# Reading a nanobody interface on a Photobacterium aminopeptidase

The target is an aminopeptidase from Photobacterium.

Target sequence: MTAASETHFGVRELDNEQGCLHLQTPDFDYDSFADVAQALVTVLGASVVEKEANADLHIWLIDFEGCRMMLKGEHYSAAMWLELLSRDDSDTLAFLASWLNKLTQ

Starting nanobody, numbered sequentially along the chain: EVQLVESGGGVVQPGGSLRLSCAASGFTFDDYNFSWVRQAPGKGPEWVSWINTRGGKPFYADSVKGRFTISRDNSKNTLYLQMNSLRPEDTALYYCATDDPDTGNFESSSQGTLVTVSS

Modelled complex:
Amino acid sequence: MTAASETHFGVRELDNEQGCLHLQTPDFDYDSFADVAQALVTVLGASVVEKEANADLHIWLIDFEGCRMMLKGEHYSAAMWLELLSRDDSDTLAFLASWLNKLTQ
Amino acid sequence: EVQLVESGGGVVQPGGSLRLSCAASGFTFDDYNFSWVRQAPGKGPEWVSWINTRGGKPFYADSVKGRFTISRDNSKNTLYLQMNSLRPEDTALYYCATDDPDTGNFESSSQGTLVTVSS
Repeated sequence: MTAASETHFGVRELDNEQGCLHLQTPDFDYDSFADVAQALVTVLGASVVEKEANADLHIWLIDFEGCRMMLKGEHYSAAMWLELLSRDDSDTLAFLASWLNKLTQ
Repeated sequence: EVQLVESGGGVVQPGGSLRLSCAASGFTFDDYNFSWVRQAPGKGPEWVSWINTRGGKPFYADSVKGRFTISRDNSKNTLYLQMNSLRPEDTALYYCATDDPDTGNFESSSQGTLVTVSS
């Protein structure tokens, strides 16, 4: 990740109660979600396990260091967030939030 | 006043070991996650390791996995980084930093201690 401003991932809100990490991302629509999401997965050093889409929602199952979670995007609001499958992995979201904040520093 | 004071840096030969410490005061140590960050001359900061408030499930950059170990002693308000099998590319200014576990936001960092790995 460079000083160039083309990839702007950040933390909008870490919601430990709901197990969600809401992200700041480049703008996207239904068709461009995949490009933005893949860039995020690459930045995190994660991998994509499965991709699903319905109505206005994209849902990707991703794996980070053995922790599986959902990467979700709603194109209408351009909202993107990570969502835990297990509360046992709450440390992973906290780490990712911290890491994303340091990358944008 | 929040303070983070690190120590343990120095000059070592390749293959050597160092243990860095970061002593905290002026805040509730137990409430924060901690990171070690390093910056080599002429380069940007590089995240090294991270540990949660209770010391479980630490994370490491790929470049240091298996060689570095982060730990914390909440009773002594001190964070540690054990660095083994040091390489010349580990040469950098190392500093510790706090994160708020509820937001992930960066709160404070130390000034840094220099680690030089050379023959």

Every structure and binding outcome here is predicted, and none is measured.

## The binder's CDR3 loop

Trial 1. What happens when the starting binder takes Asp102 to Tyr and Thr103 to Ser?

Result: The variant scores below the starting design, which remains the current lead. Asp102 originally grazes target Leu14 and Asn16, while Thr103 lies lightly against target Val11, Leu14, Ala97 and Asn101. The mutations swap a charge for an aromatic ring and remove a methyl group, but the model cannot place the variant reliably, so the cause is unclear.

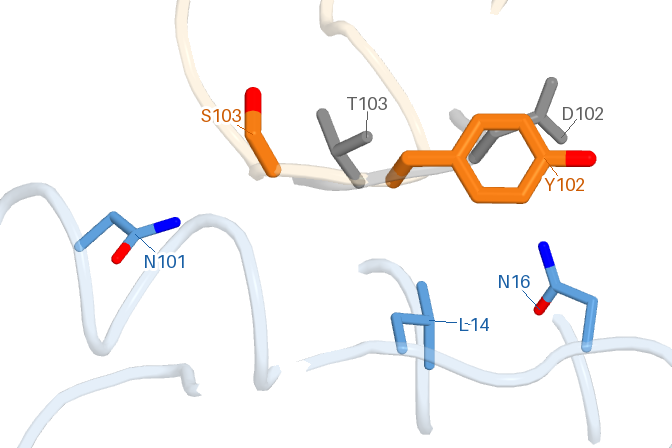
Asp102 to Tyr and Thr103 to Ser, with old side chains in gray, new ones in orange, and target Leu14, Asn16 and Asn101 in blue. These views use one predicted model apiece and draw its polar contacts as dashes; the text counts only contacts that most of the models share.

Trial 2. How does the binder fare with Gly104 to Ser and Phe106 to Gly?

Result: It is less likely to bind, by the model. In the current lead, the backbone of Gly104 hydrogen-bonds to target Asn101, and Phe106 brushes target Lys102. No dependable pose emerges for the variant. Glycine allows unusual backbone angles, so removing one and adding another may reshape the loop.

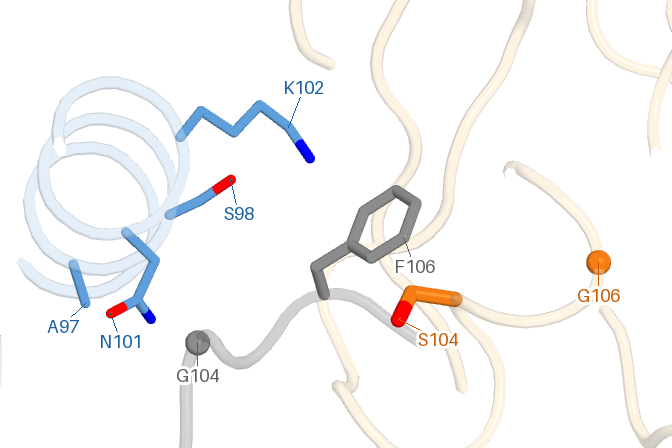
Gly104 to Ser and Phe106 to Gly, overlaid on the earlier pose beside target Ala97, Ser98, Asn101 and Lys102.

## Around target Asp91 and Ala94

Trial 3. What follows from Asn52 to His with Thr103 to Ile?

Result: This pair underperforms in silico by a wide margin. Asn52, in the binder's CDR2, rests against target Asp91 and hydrogen-bonds to it. A bulkier histidine may not reproduce the small amide's geometry, although the variant's placement is uncertain and Ile103 could share the blame.

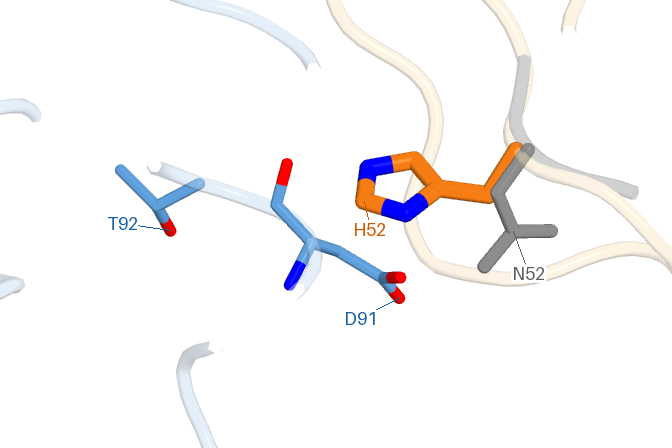
Asn52 to His, overlaid on the earlier pose beside target Asp91 and Thr92.

Trial 4. Where do Asn33 to His and Pro58 to Thr leave the design?

Result: It scores above the starting design and becomes the current lead. Asn33, in CDR1, only skims target Ala94, whereas histidine also just reaches target Asp91. Binder position 58 has no lasting target contact with either side chain, but its neighbor Phe59 gains packing against target Glu65. Replacing proline may let that strand settle differently, though either mutation could account for the gain.

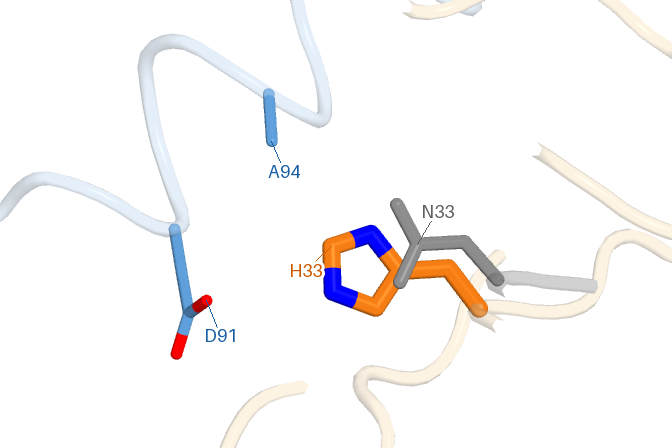
Asn33 to His, with target Asp91 and Ala94.

Trial 5. What is the effect of Trp50 to Val together with Thr103 to Asp?

Result: Binding becomes far less likely, by the model. Trp50, at the start of CDR2, spreads its ring across Asp91, Ala94 and Phe95 on the target's helical face. Valine is probably too small to cover that surface, and Asp103 adds a charge where threonine grazes the nonpolar target Leu14 and Ala97. Both explanations are tentative, since the variant has no trustworthy pose.

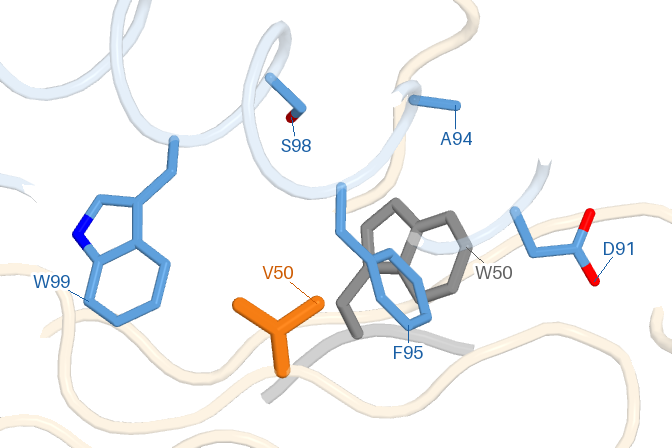
Trp50 to Val, with target Asp91, Ala94, Phe95, Ser98 and Trp99.

## Along the target's helical face

Trial 6. How do Asp100 to Asn and Asn105 to Arg compare with the current lead?

Result: The variant outperforms it in silico, and both mutations are carried forward. Arg105 keeps the hydrogen bond that asparagine makes to target Asn101 and also lays its longer chain against that residue. The backbone of binder Thr103 gains a hydrogen bond there too, while packing is lost between Val37 and target Lys102 and between Trp50 and target Ala94. Binder position 100 has no consistent contact before or after, but removing its charge may still contribute.

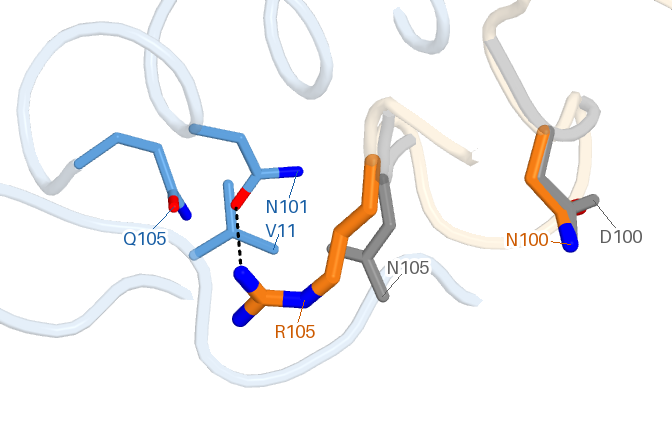
Asn105 to Arg and Asp100 to Asn, with target Val11, Asn101 and Gln105.

Trial 7. What does the model make of His33 to Arg and Pro101 to Thr?

Result: The design scores far below the current lead. His33 has only glancing contact with target Asp91 and Ala94, and the backbone of Pro101 hydrogen-bonds to target Asn16. Arginine might be too long for its site, or losing proline's rigid ring might loosen CDR3. The predicted complex is too uncertain to distinguish these possibilities.

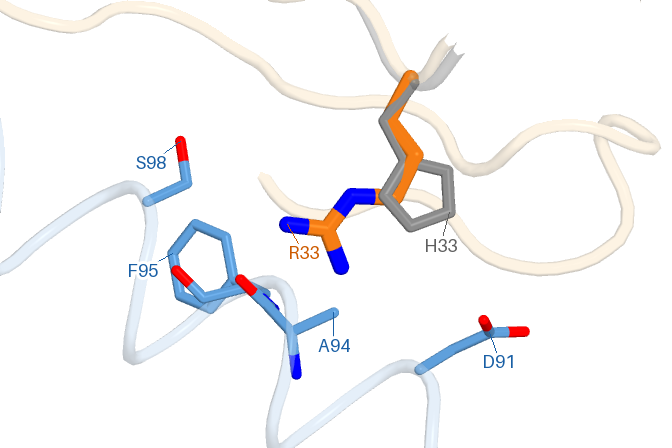
His33 to Arg, overlaid on the earlier pose beside target Asp91, Ala94, Phe95 and Ser98.

Trial 8. What comes of Ser35 to Tyr with Phe106 to Glu?

Result: The pair underperforms in silico. Ser35, at the end of CDR1, scarcely reaches target Ser98 and Lys102, whereas tyrosine presses against target Phe95 and Trp99 and hydrogen-bonds to target Ser98. Glu106 keeps phenylalanine's packing against target Lys102 and adds a salt bridge.

However, the binder shifts. His33 now leans on target Asp91, and Val37 and Pro45 meet target Trp99, but Asn52 loses its hold on target Asp91 and Trp47 leaves target Lys102. The bulky tyrosine may gain its contacts at the expense of the overall fit.

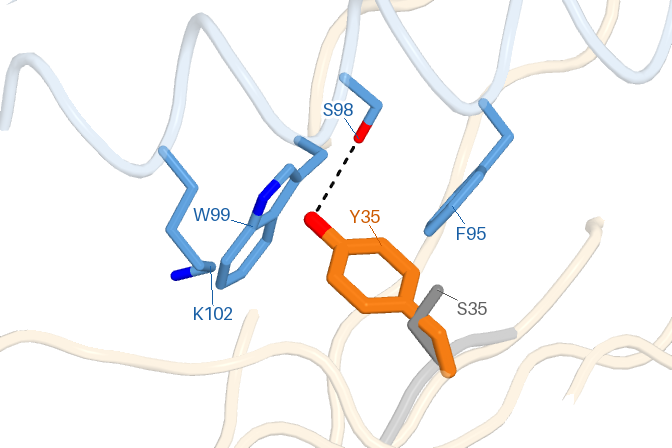
Ser35 to Tyr, with the old binder overlaid on the new pose beside target Phe95, Ser98, Trp99 and Lys102.

## Around target Phe95

Trial 9. How does the design respond to Trp50 to Tyr and Phe59 to Ile?

Result: By the model, it is much less likely to bind. Binder Trp50 and Phe59 both lie against target Phe95, with Trp50 also covering target Asp91 and Phe59 reaching target Phe64, Glu65 and Thr92. Shrinking one ring and removing the other plausibly breaks up this aromatic cluster, and no convincing pose is found.

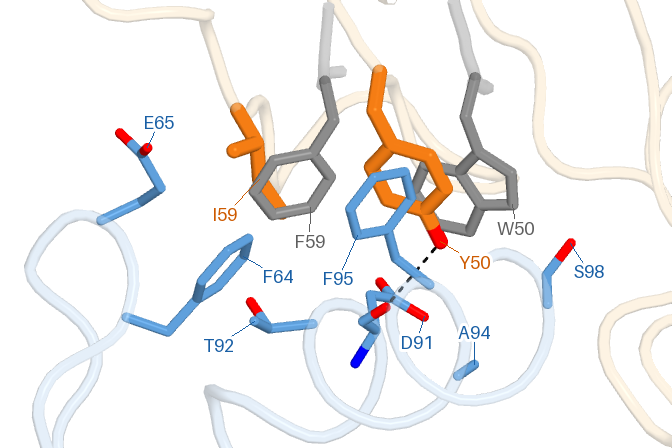
Phe59 to Ile and Trp50 to Tyr, with target residues including Phe64, Glu65, Asp91, Thr92 and Phe95.

Trial 10. What about His33 to Val combined with Trp50 to Asn?

Result: The combination falls far below the current lead in silico. A short, polar asparagine is unlikely to replace tryptophan's broad contact with target Asp91 and Phe95. Valine may also forfeit histidine's light touch on target Asp91 and Ala94, but the variant cannot be positioned well enough to tell.

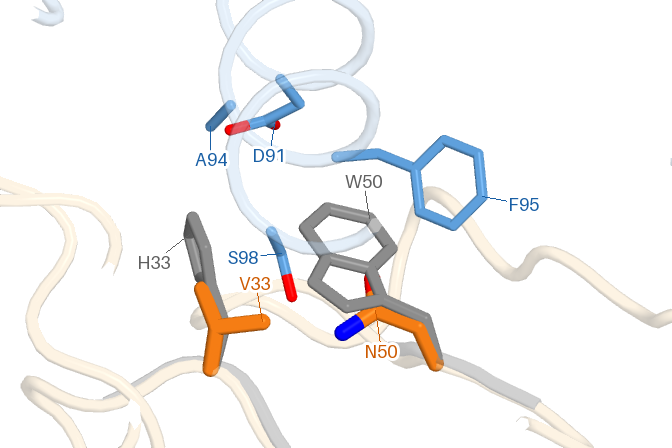
Trp50 to Asn and His33 to Val, overlaid on the earlier pose beside target Asp91, Ala94, Phe95 and Ser98.

## Around target Lys102

Trial 11. What happens with Gly56 to Asn and Phe106 to Glu?

Result: This variant is more likely to bind, by the model, and takes over as the current lead. Phe106 sits against target Lys102, whereas Glu106 only brushes target Lys102 and Gln105. Binder position 56 makes no stable contact in either form, and Trp50 regains its packing against target Ala94. An acid near lysine may be favorable, but Glu106 also appears in the unsuccessful trial 8, and the contacts do not clearly explain the gain.

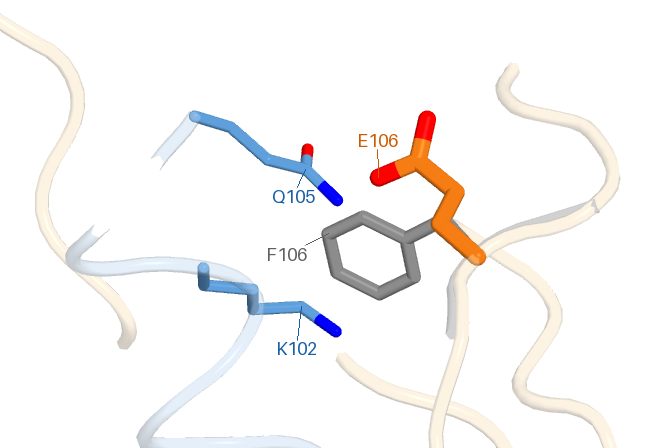
Phe106 to Glu, with target Lys102 and Gln105.

Trial 12. How do Ser35 to Glu and Arg105 to Leu fare together?

Result: They score about level with the current lead and are not kept. Glu35 turns serine's faint contact with target Lys102 into a salt bridge, but binder Asp99 loses its own bridge to that lysine. Leu105 packs against target Asn101, which Arg105 by now only grazes. Exchanging one salt bridge for another may bring little net benefit.

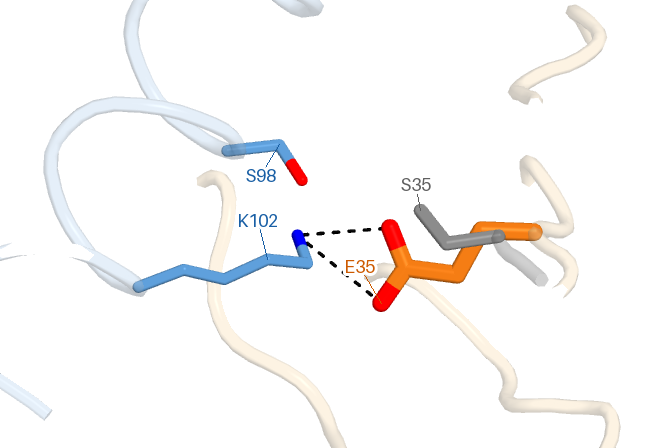
Ser35 to Glu, with target Ser98 and Lys102.

## From target Asp91 to Lys102

Trial 13. What is the outcome of Trp50 to Met with Arg105 to Ser?

Result: The design underperforms heavily in silico. The pose moves, and Met50 lies against target Phe95, Ser98, Trp99 and Lys102, giving up tryptophan's contacts with target Asp91 and Ala94. His33 gains a hydrogen bond to target Asp91 and packing against target Ala94 and Phe95. Meanwhile, Asn52 and Lys57 stop packing against target Asp91, Trp47 leaves target Phe95, and Ser105 has no steady partner. Flexible methionine may fail to hold the binder in register as the rigid ring does.

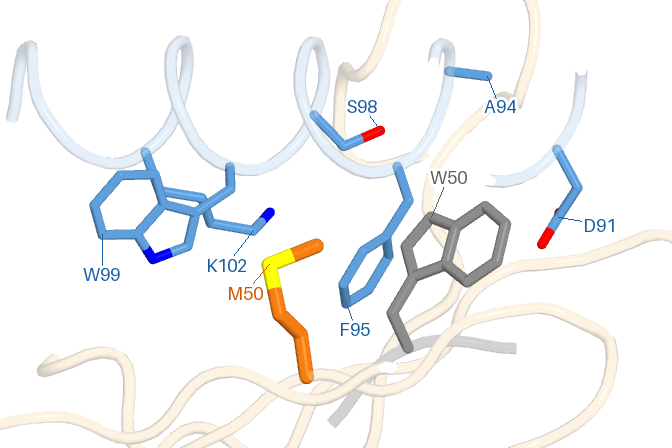
Trp50 to Met, with target Asp91, Ala94, Phe95, Ser98, Trp99 and Lys102.

Trial 14. Where does a binder with Trp50 to Arg and Asn52 to Pro stand?

Result: It scores far below the current lead. Both original residues contact target Asp91. Arginine could in principle pair with that acid, but it also brings a charge to the nonpolar target Ala94 and Phe95, and proline cannot donate asparagine's hydrogen bond. The model settles on no reliable arrangement.

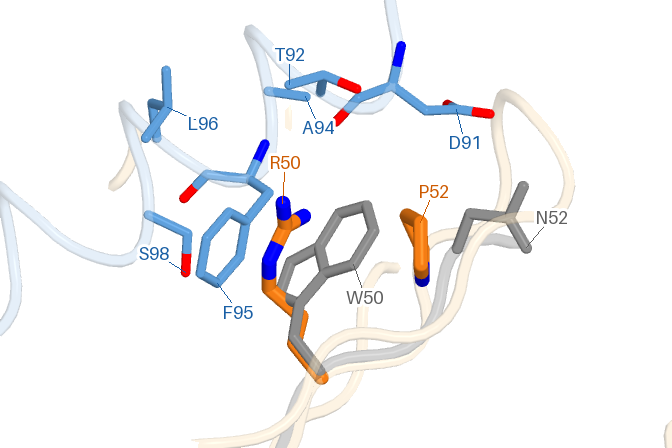
Trp50 to Arg and Asn52 to Pro, overlaid on the earlier pose beside target residues including Asp91, Ala94 and Phe95.

Trial 15. What do Ser35 to Glu and Thr103 to Tyr do as a pair?

Result: They make binding far less likely, by the model. Glu35 again forms a salt bridge with target Lys102. Tyr103 loses threonine's light contacts with target Leu14, Ala97 and Asn101, and Trp50 slips off target Ala94. Since Glu35 is tolerated in trial 12, the large ring at 103 is the likelier cause, unless Leu105 masks a cost in that trial.

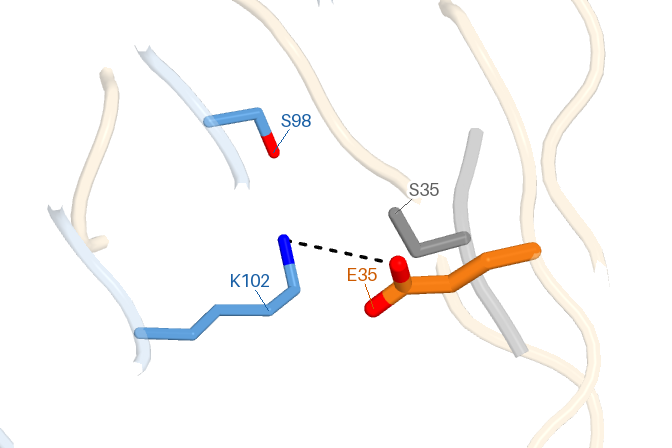
Ser35 to Glu, shown beside target Ser98 and Lys102.

## Around target Phe64

Trial 16. How does the prediction change with Asn52 to Tyr and Phe59 to Leu?

Result: The variant trails the current lead by a long way in silico. Tyrosine may be too large for asparagine's place against target Asp91. Leucine is hydrophobic but lacks the flat ring that Phe59 sets among target Phe64, Glu65, Thr92 and Phe95. Without a credible pose, the new contacts are unknown.

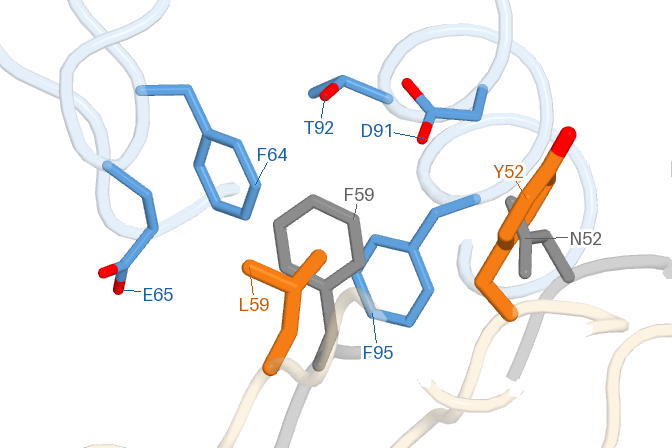
Phe59 to Leu and Asn52 to Tyr, with target Phe64, Glu65, Asp91, Thr92 and Phe95.

Trial 17. What follows from Phe59 to Val and Asp99 to Gln?

Result: The model rates binding as much less likely. Val59 still meets target Phe64 and Phe95 but no longer reaches target Glu65 or Thr92. In CDR3, neutral Gln99 stays against target Ser98 but loses aspartate's hydrogen bond to it and the salt bridge to target Lys102. Trp50 also leaves target Ala94, and Lys57 leaves target Asp91. A new backbone hydrogen bond from Gly104 to target Ser98 apparently cannot compensate.

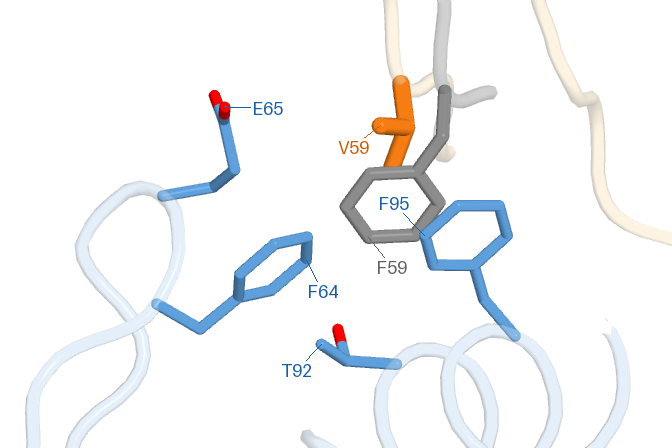
Phe59 to Val, with target Phe64, Glu65, Thr92 and Phe95.

## Around target Asn101

Trial 18. What is the effect of Arg105 to Asp with Glu106 to Phe?

Result: This design scores below the current lead. Asp105 hydrogen-bonds to target Asn101 and Phe106 rests against target Lys102, where the previous side chains make only faint contact. These closer contacts do not explain the decline.

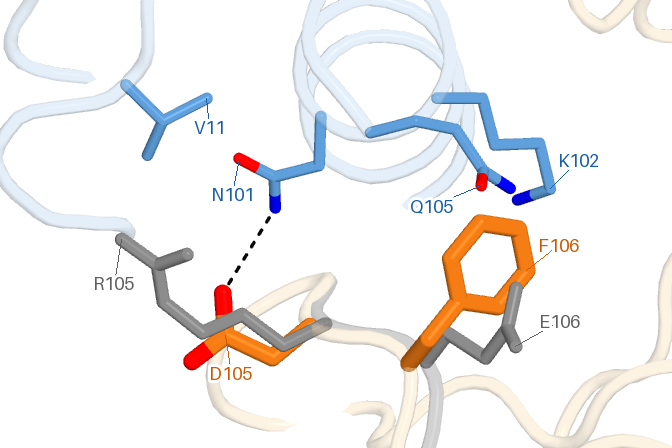
Glu106 to Phe and Arg105 to Asp, with target Val11, Asn101, Lys102 and Gln105.

## The whole interface

The best design comes from trial 11 and far outperforms the start in silico, with a confidently predicted interface. It carries Asn33 to His, Gly56 to Asn, Pro58 to Thr, Asp100 to Asn, Asn105 to Arg and Phe106 to Glu.

Final sequence: EVQLVESGGGVVQPGGSLRLSCAASGFTFDDYHFSWVRQAPGKGPEWVSWINTRGNKTFYADSVKGRFTISRDNSKNTLYLQMNSLRPEDTALYYCATDNPDTGREESSSQGTLVTVSS

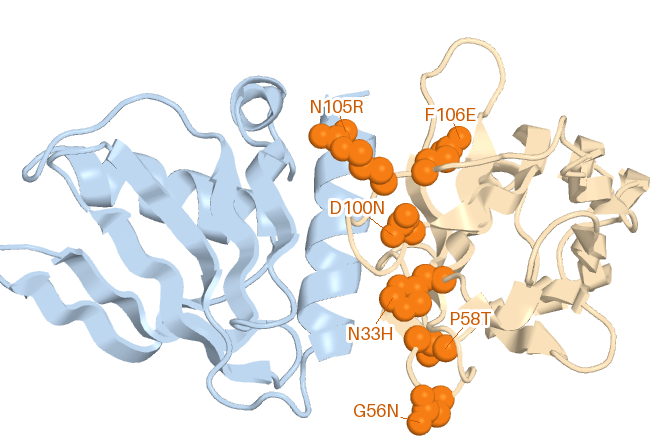
The final complex, with the target in pale blue, the binder in pale orange and side chains that differ from the start as orange spheres.

The predictions favor an aromatic core around target Phe95, built from binder Trp47, Trp50 and Phe59. Polar contacts flank it: a small amide at binder position 52 meets target Asp91, and an acid at 99 meets target Ser98 and Lys102. Further support comes from Val37 against target Lys102, Lys57 against target Asp91, and a salt bridge from Lys65 to target Glu65.

In CDR3, the predictions favor keeping Pro101 and Gly104, whose backbones hydrogen-bond to target Asn16 and Asn101 respectively, along with threonine at 103. The predicted gains come from the margins of the interface, always through paired mutations, so none earns credit alone. The changes to avoid, by the model, are replacing Trp50, Asn52 or Phe59, and probably neutralizing Asp99 or placing a bulky ring at binder position 35 or 103.